# Lecture notes: a nanobody against a DUF1364 domain-containing protein

The target is a DUF1364 domain-containing protein, and the binder is a nanobody whose residues are numbered sequentially along the chain.

Target sequence: MKIVSKKLRDSARDQDCTLRLDGCRFSPEFTVLCHLPVGMKGVGLKSPDLFAVFGCDHCHAVIDGRAHGHYTEADLLRALAETQMIWVRMGLLKIQGVAA

Starting nanobody: EVQLVESGGGQVETGGSLRLSCQASGSTSSILIDAWFRQRPGKEREFVATILLIVGSTTYGSSVKGRFTISRDNAKSTVYLQMNSLKPEDTAVYYCYAVEEGGTSWGQGTQVTVSS

A model of the two together, with the target as the first chain:
């Protein structure tokens, strides 16, 4: 059971977009949990919500291929790390050897 | 800040193997993600592999999946890329990339040349 999946999805509420691509709304009103594109999902985990970032409606559409825009996989990894650190600060994840 | 230094590049025949290393120094306990990227001649830098340290998960680019393996020795703060069944298309400069709480870092790269 992925006991944190709903909490991870809800965690995006009112958070800043971590993608911050060209055209980003920069408004927390539109932020949702955005799963990373194919090829970025983790091996050995069954929670796709852990391979996700906070994205505004524009940035979400860009990484999904629904809107025009440029991004790199390095952008996705940066956004993923930032999102996971926010989860650590919220108490939703724990870094090994560091209390959240 | 972390500093990243790649090593292990060189020339190898098609079908051969190489192991790349990326030694991290500085504030290495703050690293959240380690990754390998490569830049093939005339192309943009592209994703190869990543290891997510919080959850211990790995992900690979489609062109290398099944042939390359990323791993990490936490005690040495060193990330490895084991490259097997090498092809001429794998010829590139390979870069280590780390994301930490305060930013991102790139290594200066190591050349891999796969000869036919």
């Amino acid at each position: 059971m992925k006991i944190v999946s709903k909490k991870l999805r809800d965690s995006a509420r009112d958070q800043d977009c971590t993608l911050r691509l060209d055209g980003c709304r920069f408004s927390p009103e539109f932020t949702v949990l955005c799963h990373l594109p194919v090829g970025m999902k983790g091996v050995g985990l069954k929670s796709p919500d852990l391979f996700a970032v906070f994205g505004c409606d524009h940035c979400h559409a860009v990484i999904d291929g629904r809107a025009h825009g440029h991004y790199t996989e390095a952008d996705l990894l940066r956004a993923l790390a930032e999102t996971q650190m926010i989860w650590v600060r919220m108490g939703l994840l724990k870094i090994q050897g560091v209390a959240a | 800040e972390v500093q990243l230094v790649e090593s292990g590049g060189g020339q190898v025949e098609t079908g051969g193997s190489l192991r790349l290393s990326c030694q991290a120094s500085g504030s290495t306990s703050s690293i959240l993600i380690d990754a390998w990227f490569r830049q093939r001649p005339g192309k943009e830098r592209e994703f190869v592999a990543t290891i997510l340290l919080i959850v211990g998960s790995t992900t690979y680019g489609s062109s290398v999946k099944g042939r390359f393996t990323i791993s990490r020795d936490n005690a040495k703060s060193t990330v490895y890329l084991q490259m097997n069944s090498l092809k001429p298309e794998d010829t590139a400069v390979y870069y280590c990339y780390a994301v930490e709480e305060g930013g991102t870092s790139w290594g200066q790269g190591t050349q891999v040349t796969v000869s036919s």

Every structure and every outcome below was computed by a prediction model; nothing was measured at the bench.

## CDR1 and CDR2 over the target's helices

The first variant carried a single change, L52N, and its predicted affinity fell sharply against the starting design, which served as the template. In that template the CDR2 residue L52 lay against the target's F51 and L80, two oily side chains. The model could not place the variant with any certainty, so the contacts of N52 cannot be read. A likely reason for the drop is that asparagine, smaller and polar, could not replace leucine's oily contact in this setting. The template kept L52.

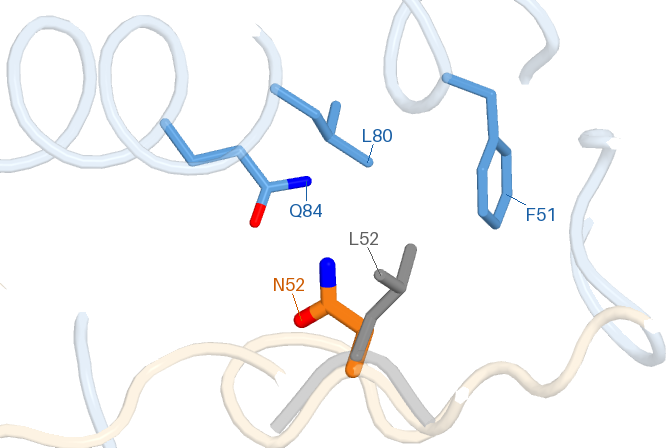
Close-up of L52N laid onto the earlier design's pose, with the old side chain in gray, the new one in orange and the target's F51, L80 and Q84 in blue. Dashes in these pictures mark polar contacts in a single prediction; a bond that most other predictions lack is treated as absent in the text.

The next variant, L32K/S57D/T104S, touched three loops at once, and the model rated it much less likely to bind than the template. In CDR1, L32 had rested on the target's A81 and M85; in CDR2, S57 made only slight contact with F51; in CDR3, T104 sat against R78. No reliable placement came back for the new side chains. Lysine and aspartate both bring charge to places where the template met largely nonpolar side chains, which may have hurt, but the three changes came together and none can be singled out. The template stayed as it was.

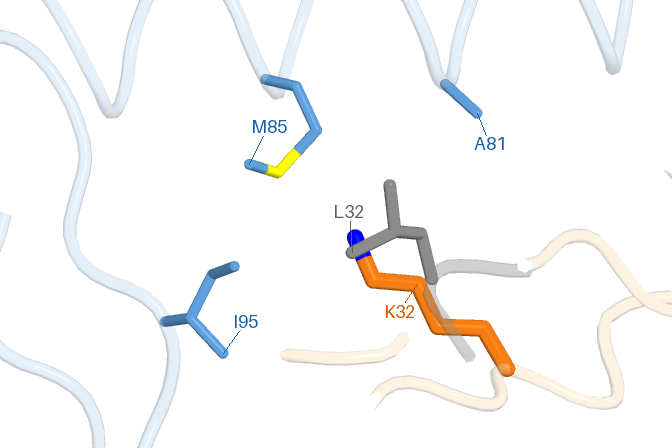
Close-up of L32K laid onto the earlier design's pose, with the target's A81, M85 and I95.

L52D returned to the middle of CDR2, this time with an acid, and predicted binding was again greatly reduced. The leucine it replaced still packed against the target's F51 and L80. The pose was too uncertain to show what D52 would touch. A negative charge is a poor match for two oily neighbors, and that is the probable cause. L52 remained in the template.

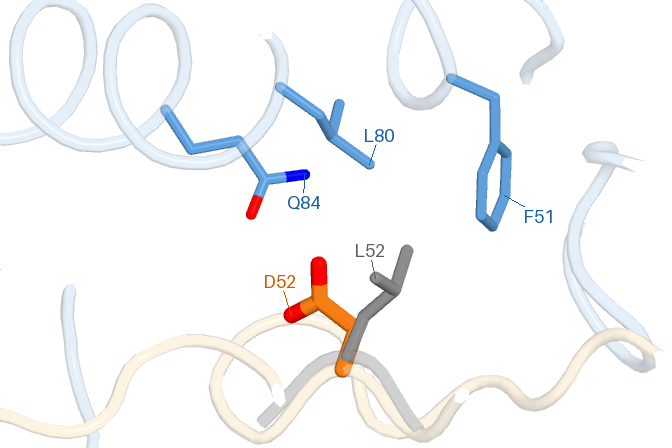
Close-up of L52D laid onto the earlier design's pose, with the target's F51, L80 and Q84.

A variant with I33L/I54V/S57A followed, and its predicted affinity rose; all three changes passed into the template. In CDR1, L33 held on to the target's L77 and A81 but lost I33's contact with L80. In CDR2, V54 gave up Q84, kept L93 and I95, and added V88, while its backbone formed a hydrogen bond with the backbone of Q96. A57 now packed against L45 and F51, where serine had made only slight contact. Nearby, the backbone of F47 gained a hydrogen bond to E73, and T59 reached F51. Losing serine's polar hydroxyl beside F51 may have helped, though the gain belongs to the set and cannot be divided among its members.

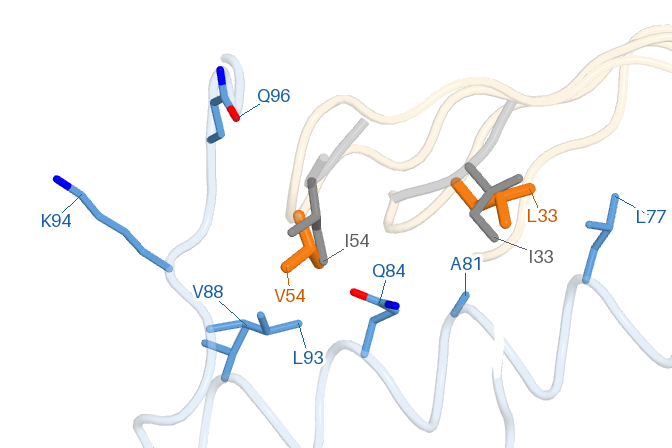
Close-up of I54V and I33L, with the target's L77, A81, Q84, V88, L93, K94 and Q96.

## The end of CDR2, and CDR3

With A35F/T59H/Y97M, the variant became much less likely to bind, by the model. A35, at the end of CDR1, had only grazed the target's L77. The side chain of T59 had hydrogen-bonded to the backbone of M40, K41 and G42 while packing on M40 and F51. In CDR3, the side chain of Y97 had hydrogen-bonded to the backbone of A74 and lain against A74 and L77. None of the replacements was placed with confidence. Methionine cannot make tyrosine's hydroxyl hydrogen bond, which is one plausible loss among three changes that were never separated here. The template was retained.

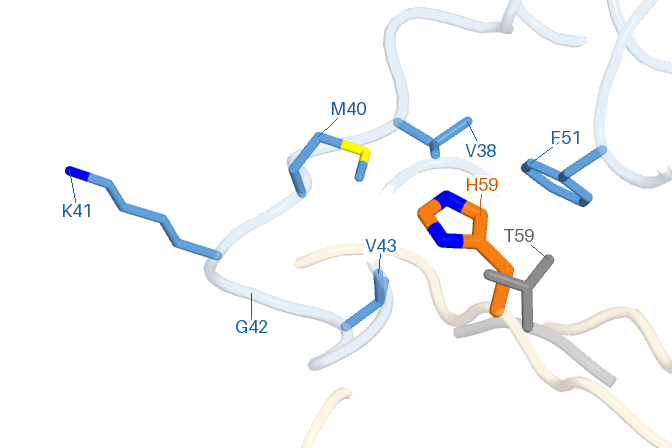
Close-up of T59H, with the target's V38, M40, K41, G42, V43 and F51.

Y97D tested the CDR3 position alone, and predicted affinity dropped steeply. The template's tyrosine combined two roles, a side-chain hydrogen bond to the backbone of the target's A74 and broad contact with A74 and L77. Where D97 would settle is unclear from the model. Aspartate is short, charged and without an aromatic ring, so it probably could not supply the contact with L77. Y97 was kept.

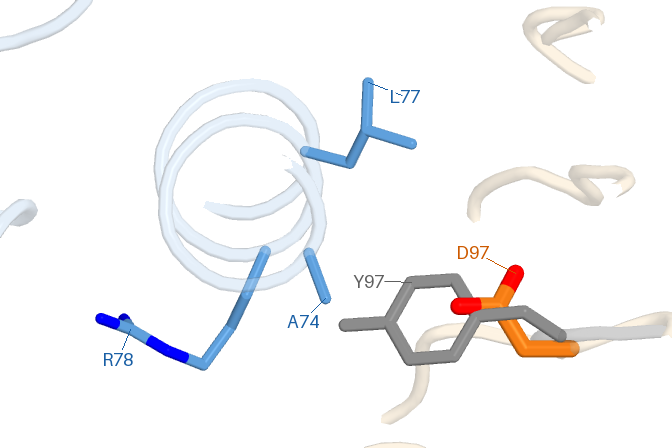
Close-up of Y97D laid onto the earlier design's pose, with the target's A74, L77 and R78.

T58K, near the end of CDR2, left predicted binding essentially unchanged. Before and after the change, residue 58 met the target through a hydrogen bond between its own backbone and that of V43. That bond does not depend on the side chain, which probably explains the tolerance. V54 lost its contact with V88, at no visible cost. With no gain to show, lysine was not carried forward.

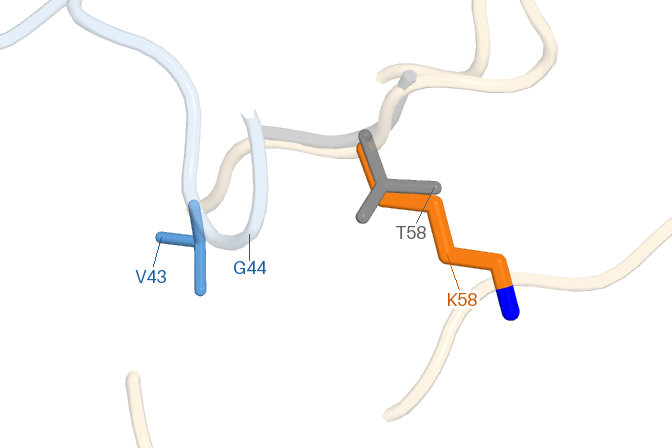
Close-up of T58K, with the target's V43 and G44.

L32F/L52N/Y97S altered all three CDRs, and the outcome was a large fall in predicted binding. The template had L32 on the target's A81 and M85, L52 on F51 and L80, and Y97 on A74 and L77 with its hydrogen bond to the backbone of A74. The model gave no dependable position for any of the new residues. Serine is far smaller than tyrosine and has no ring to cover L77, a loss that could account for part of the fall; the shares of the other two changes remain unknown. The template did not move.

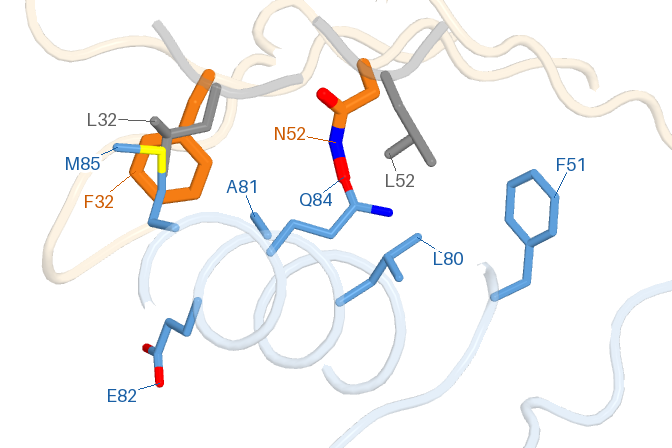
Close-up of L32F and L52N, with the target's F51, L80, A81, E82, Q84 and M85.

## The tip of CDR2, and CDR1 again

V54Q was a single change at the tip of CDR2, and the variant was less likely to bind, by the model. In the template, V54 touched the target's V88, L93 and I95 and shared a backbone-to-backbone hydrogen bond with Q96. Glutamine kept that bond and the contact with I95 but lost V88 and L93. The probable cost is a polar side chain among oily ones. V54 stayed.

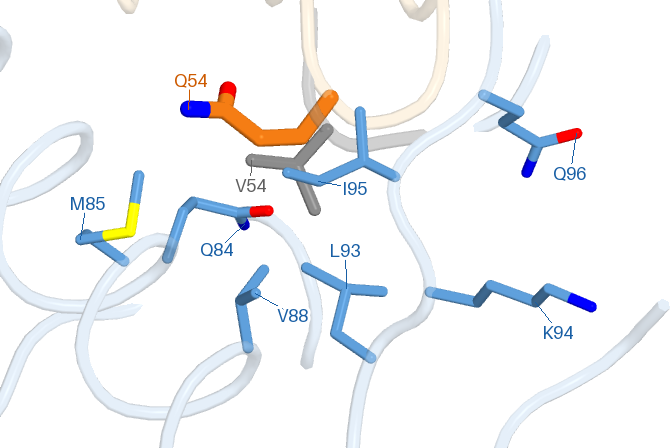
Close-up of V54Q, with the target's Q84, M85, V88, L93, K94, I95 and Q96.

In L33N, a CDR1 leucine gave way to asparagine, and predicted affinity fell. L33 had packed firmly on the target's L77 and A81; N33 made only glancing contact with the same two residues. Asparagine is smaller and polar, so it likely fills this nonpolar spot poorly. The template held on to L33.

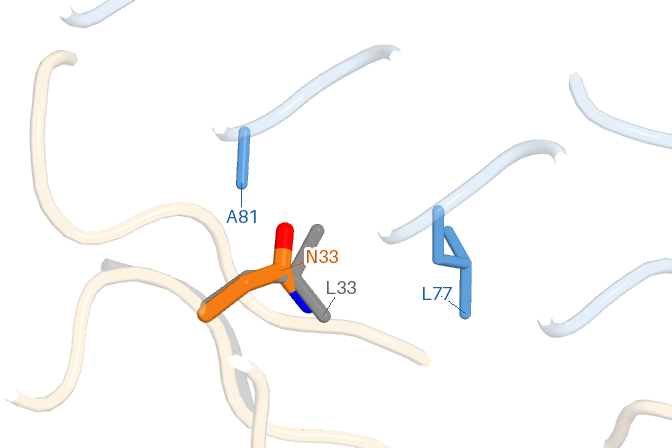
Close-up of L33N, with the target's L77 and A81.

V55L made a CDR2 side chain slightly larger without altering its oily character, and predicted binding stayed level. V55 had lightly touched the target's L45, L93 and Q96; L55 lightly touched L50 and Q96. Around it, L53 gained contact with I95, while V54 lost V88 and its backbone hydrogen bond with Q96. These gains and losses may roughly cancel. The template kept V55.

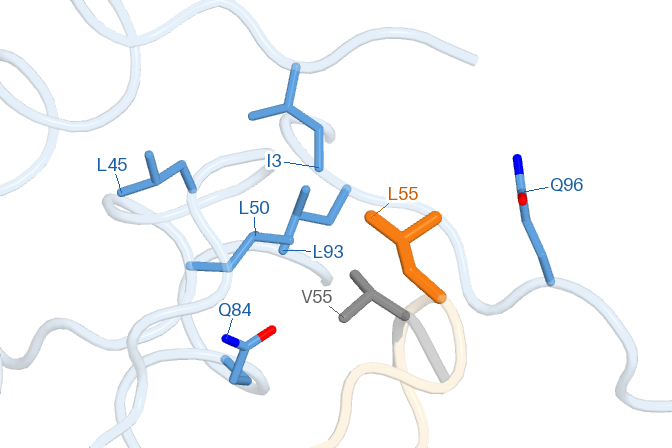
Close-up of V55L, with the target's I3, L45, L50, Q84, L93 and Q96.

## CDR2 beside G42 and F51

T59L improved predicted binding, and the change was carried forward. Threonine's side-chain hydrogen bonds to the backbone of the target's M40, K41 and G42 disappeared, as did its contact with M40. Leucine packed on G42 and F51 instead. Elsewhere V55 gained Q84, while V54 lost V88 and L93. On balance, a larger, oilier side chain beside F51 seems to have been worth more than the hydrogen bonds, although that is an inference from a mixed set of contacts.

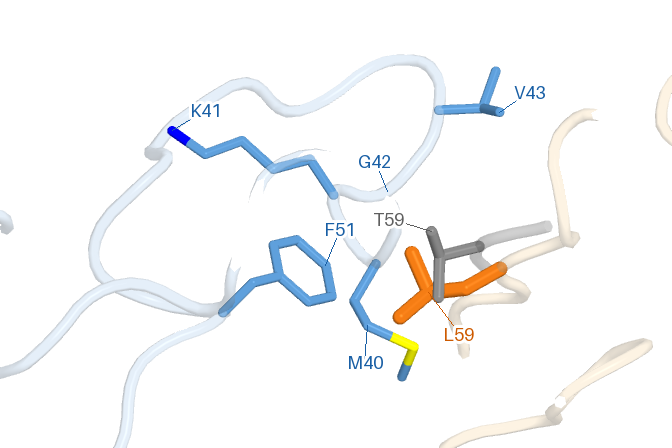
Close-up of T59L, with the target's M40, K41, G42, V43 and F51.

L52N/V55I/L59T was built on that new template, and its predicted affinity fell sharply. N52 exchanged leucine's contacts with the target's F51 and L80 for a hydrogen bond to Q84. I55 kept Q84 but lost L93, and T59 no longer held any steady contact. Other losses were F47 on M40, A57 on F51, and the backbone hydrogen bond between V54 and Q96. Threonine is smaller and less oily than leucine, which fits the missing contact at 59, but the three changes cannot be weighed separately from this variant. None was kept.

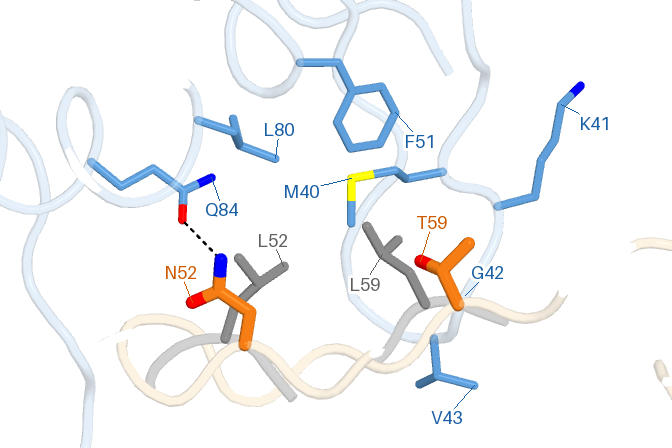
Close-up of L59T and L52N, with the target's M40, K41, G42, V43, F51, L80 and Q84.

L33W/L59D/Y97S was, by the model, much less likely to bind than the template. It replaced L33 on the target's L77 and A81, L59 on G42 and F51, and Y97 with its contacts to A74 and L77. The new side chains could not be located reliably. An acid beside F51 and the loss of tyrosine's ring are both plausible burdens, yet neither was isolated here. The template was unchanged.

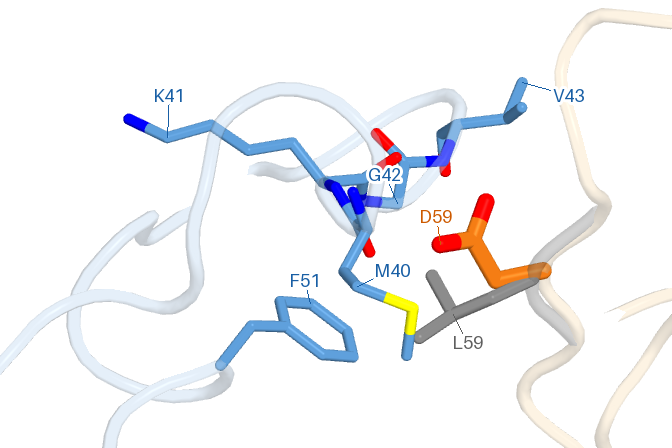
Close-up of L59D laid onto the earlier design's pose, with the target's M40, K41, G42, V43 and F51.

L52N was then made alone in the template that carried L33, V54, A57 and L59, and predicted affinity rose. The change joined the template. N52 gave up the target's F51 and L80 and formed a hydrogen bond to Q84, a natural partner for a polar amide. I51 also gained V98, L53 formed a backbone-to-backbone hydrogen bond with G97, and V54 reached M85. The same change had failed in the starting design, so its value appears to depend on the surrounding residues; the contacts do not show which of them matters. Its success alone also suggests that it was not, by itself, what sank L52N/V55I/L59T.

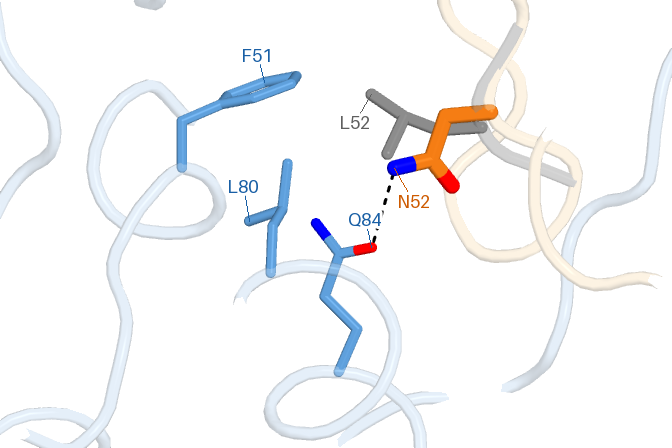
Close-up of L52N, with the target's F51, L80 and Q84.

V54N/L59Y/T104F, made on the updated template, brought a steep loss of predicted affinity. V54 had packed on the target's Q84 and M85 and kept its backbone hydrogen bond with Q96; L59 lay against M40, K41 and G42; T104 sat on R78. The model settled on no trustworthy arrangement for the replacements. Asparagine is a weaker partner than valine for M85, but the bulkier Y59 and F104 arrived with it, so the cause stays open. All three changes were dropped.

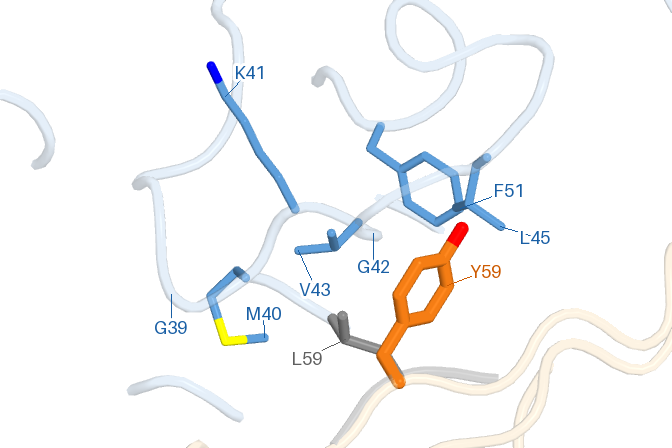
Close-up of L59Y laid onto the earlier design's pose, with the target's G39, M40, K41, G42, V43, L45 and F51.

The best design overall was therefore the template with I33L, L52N, I54V, S57A and T59L. Its predicted affinity was far above that of the starting nanobody, and its modelled interface was confident.

Final nanobody: EVQLVESGGGQVETGGSLRLSCQASGSTSSILLDAWFRQRPGKEREFVATINLVVGATLYGSSVKGRFTISRDNAKSTVYLQMNSLKPEDTAVYYCYAVEEGGTSWGQGTQVTVSS

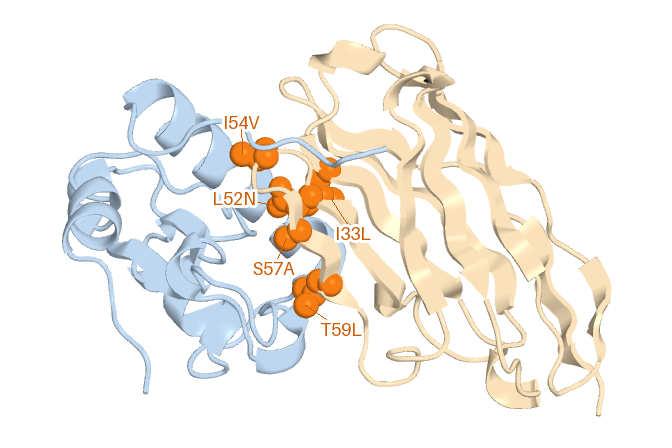
The whole final complex, with the target in pale blue, the binder in pale orange and the side chains that differ from the start as orange spheres.

## What this target wants from a binder

The predictions favor an oily binder surface over the target's helices, with polar groups only where they find a partner. In CDR1, position 33 wants a leucine against L77 and A81; asparagine there was predicted to be worse. L32 covers A81 and M85, but its replacements were tried only in company.

In CDR2, position 54 suits valine better than glutamine. Position 59 favored leucine over threonine, while histidine, aspartate and tyrosine appeared only in combinations that did badly. Alanine at 57 belongs to a favorable set, without proof of its own share. Position 52 depends on context: asparagine helped once the neighboring changes were in place and hurt before, and aspartate failed in the starting design. Positions 55 and 58 tolerated the single changes tried.

In CDR3, the predictions favor keeping Y97 for its ring and its hydrogen bond to the backbone of A74; aspartate alone was very costly. E101 forms a salt bridge with the target's R89, and F37, F47, V99 and W106 add nonpolar contact. These five were never varied, so their importance is read from the modelled contacts alone.

What to avoid, on this evidence, is an acid at 52 or 97, and a polar side chain at 33 or 54. It is also wise to retest a failed change after its neighbors have changed.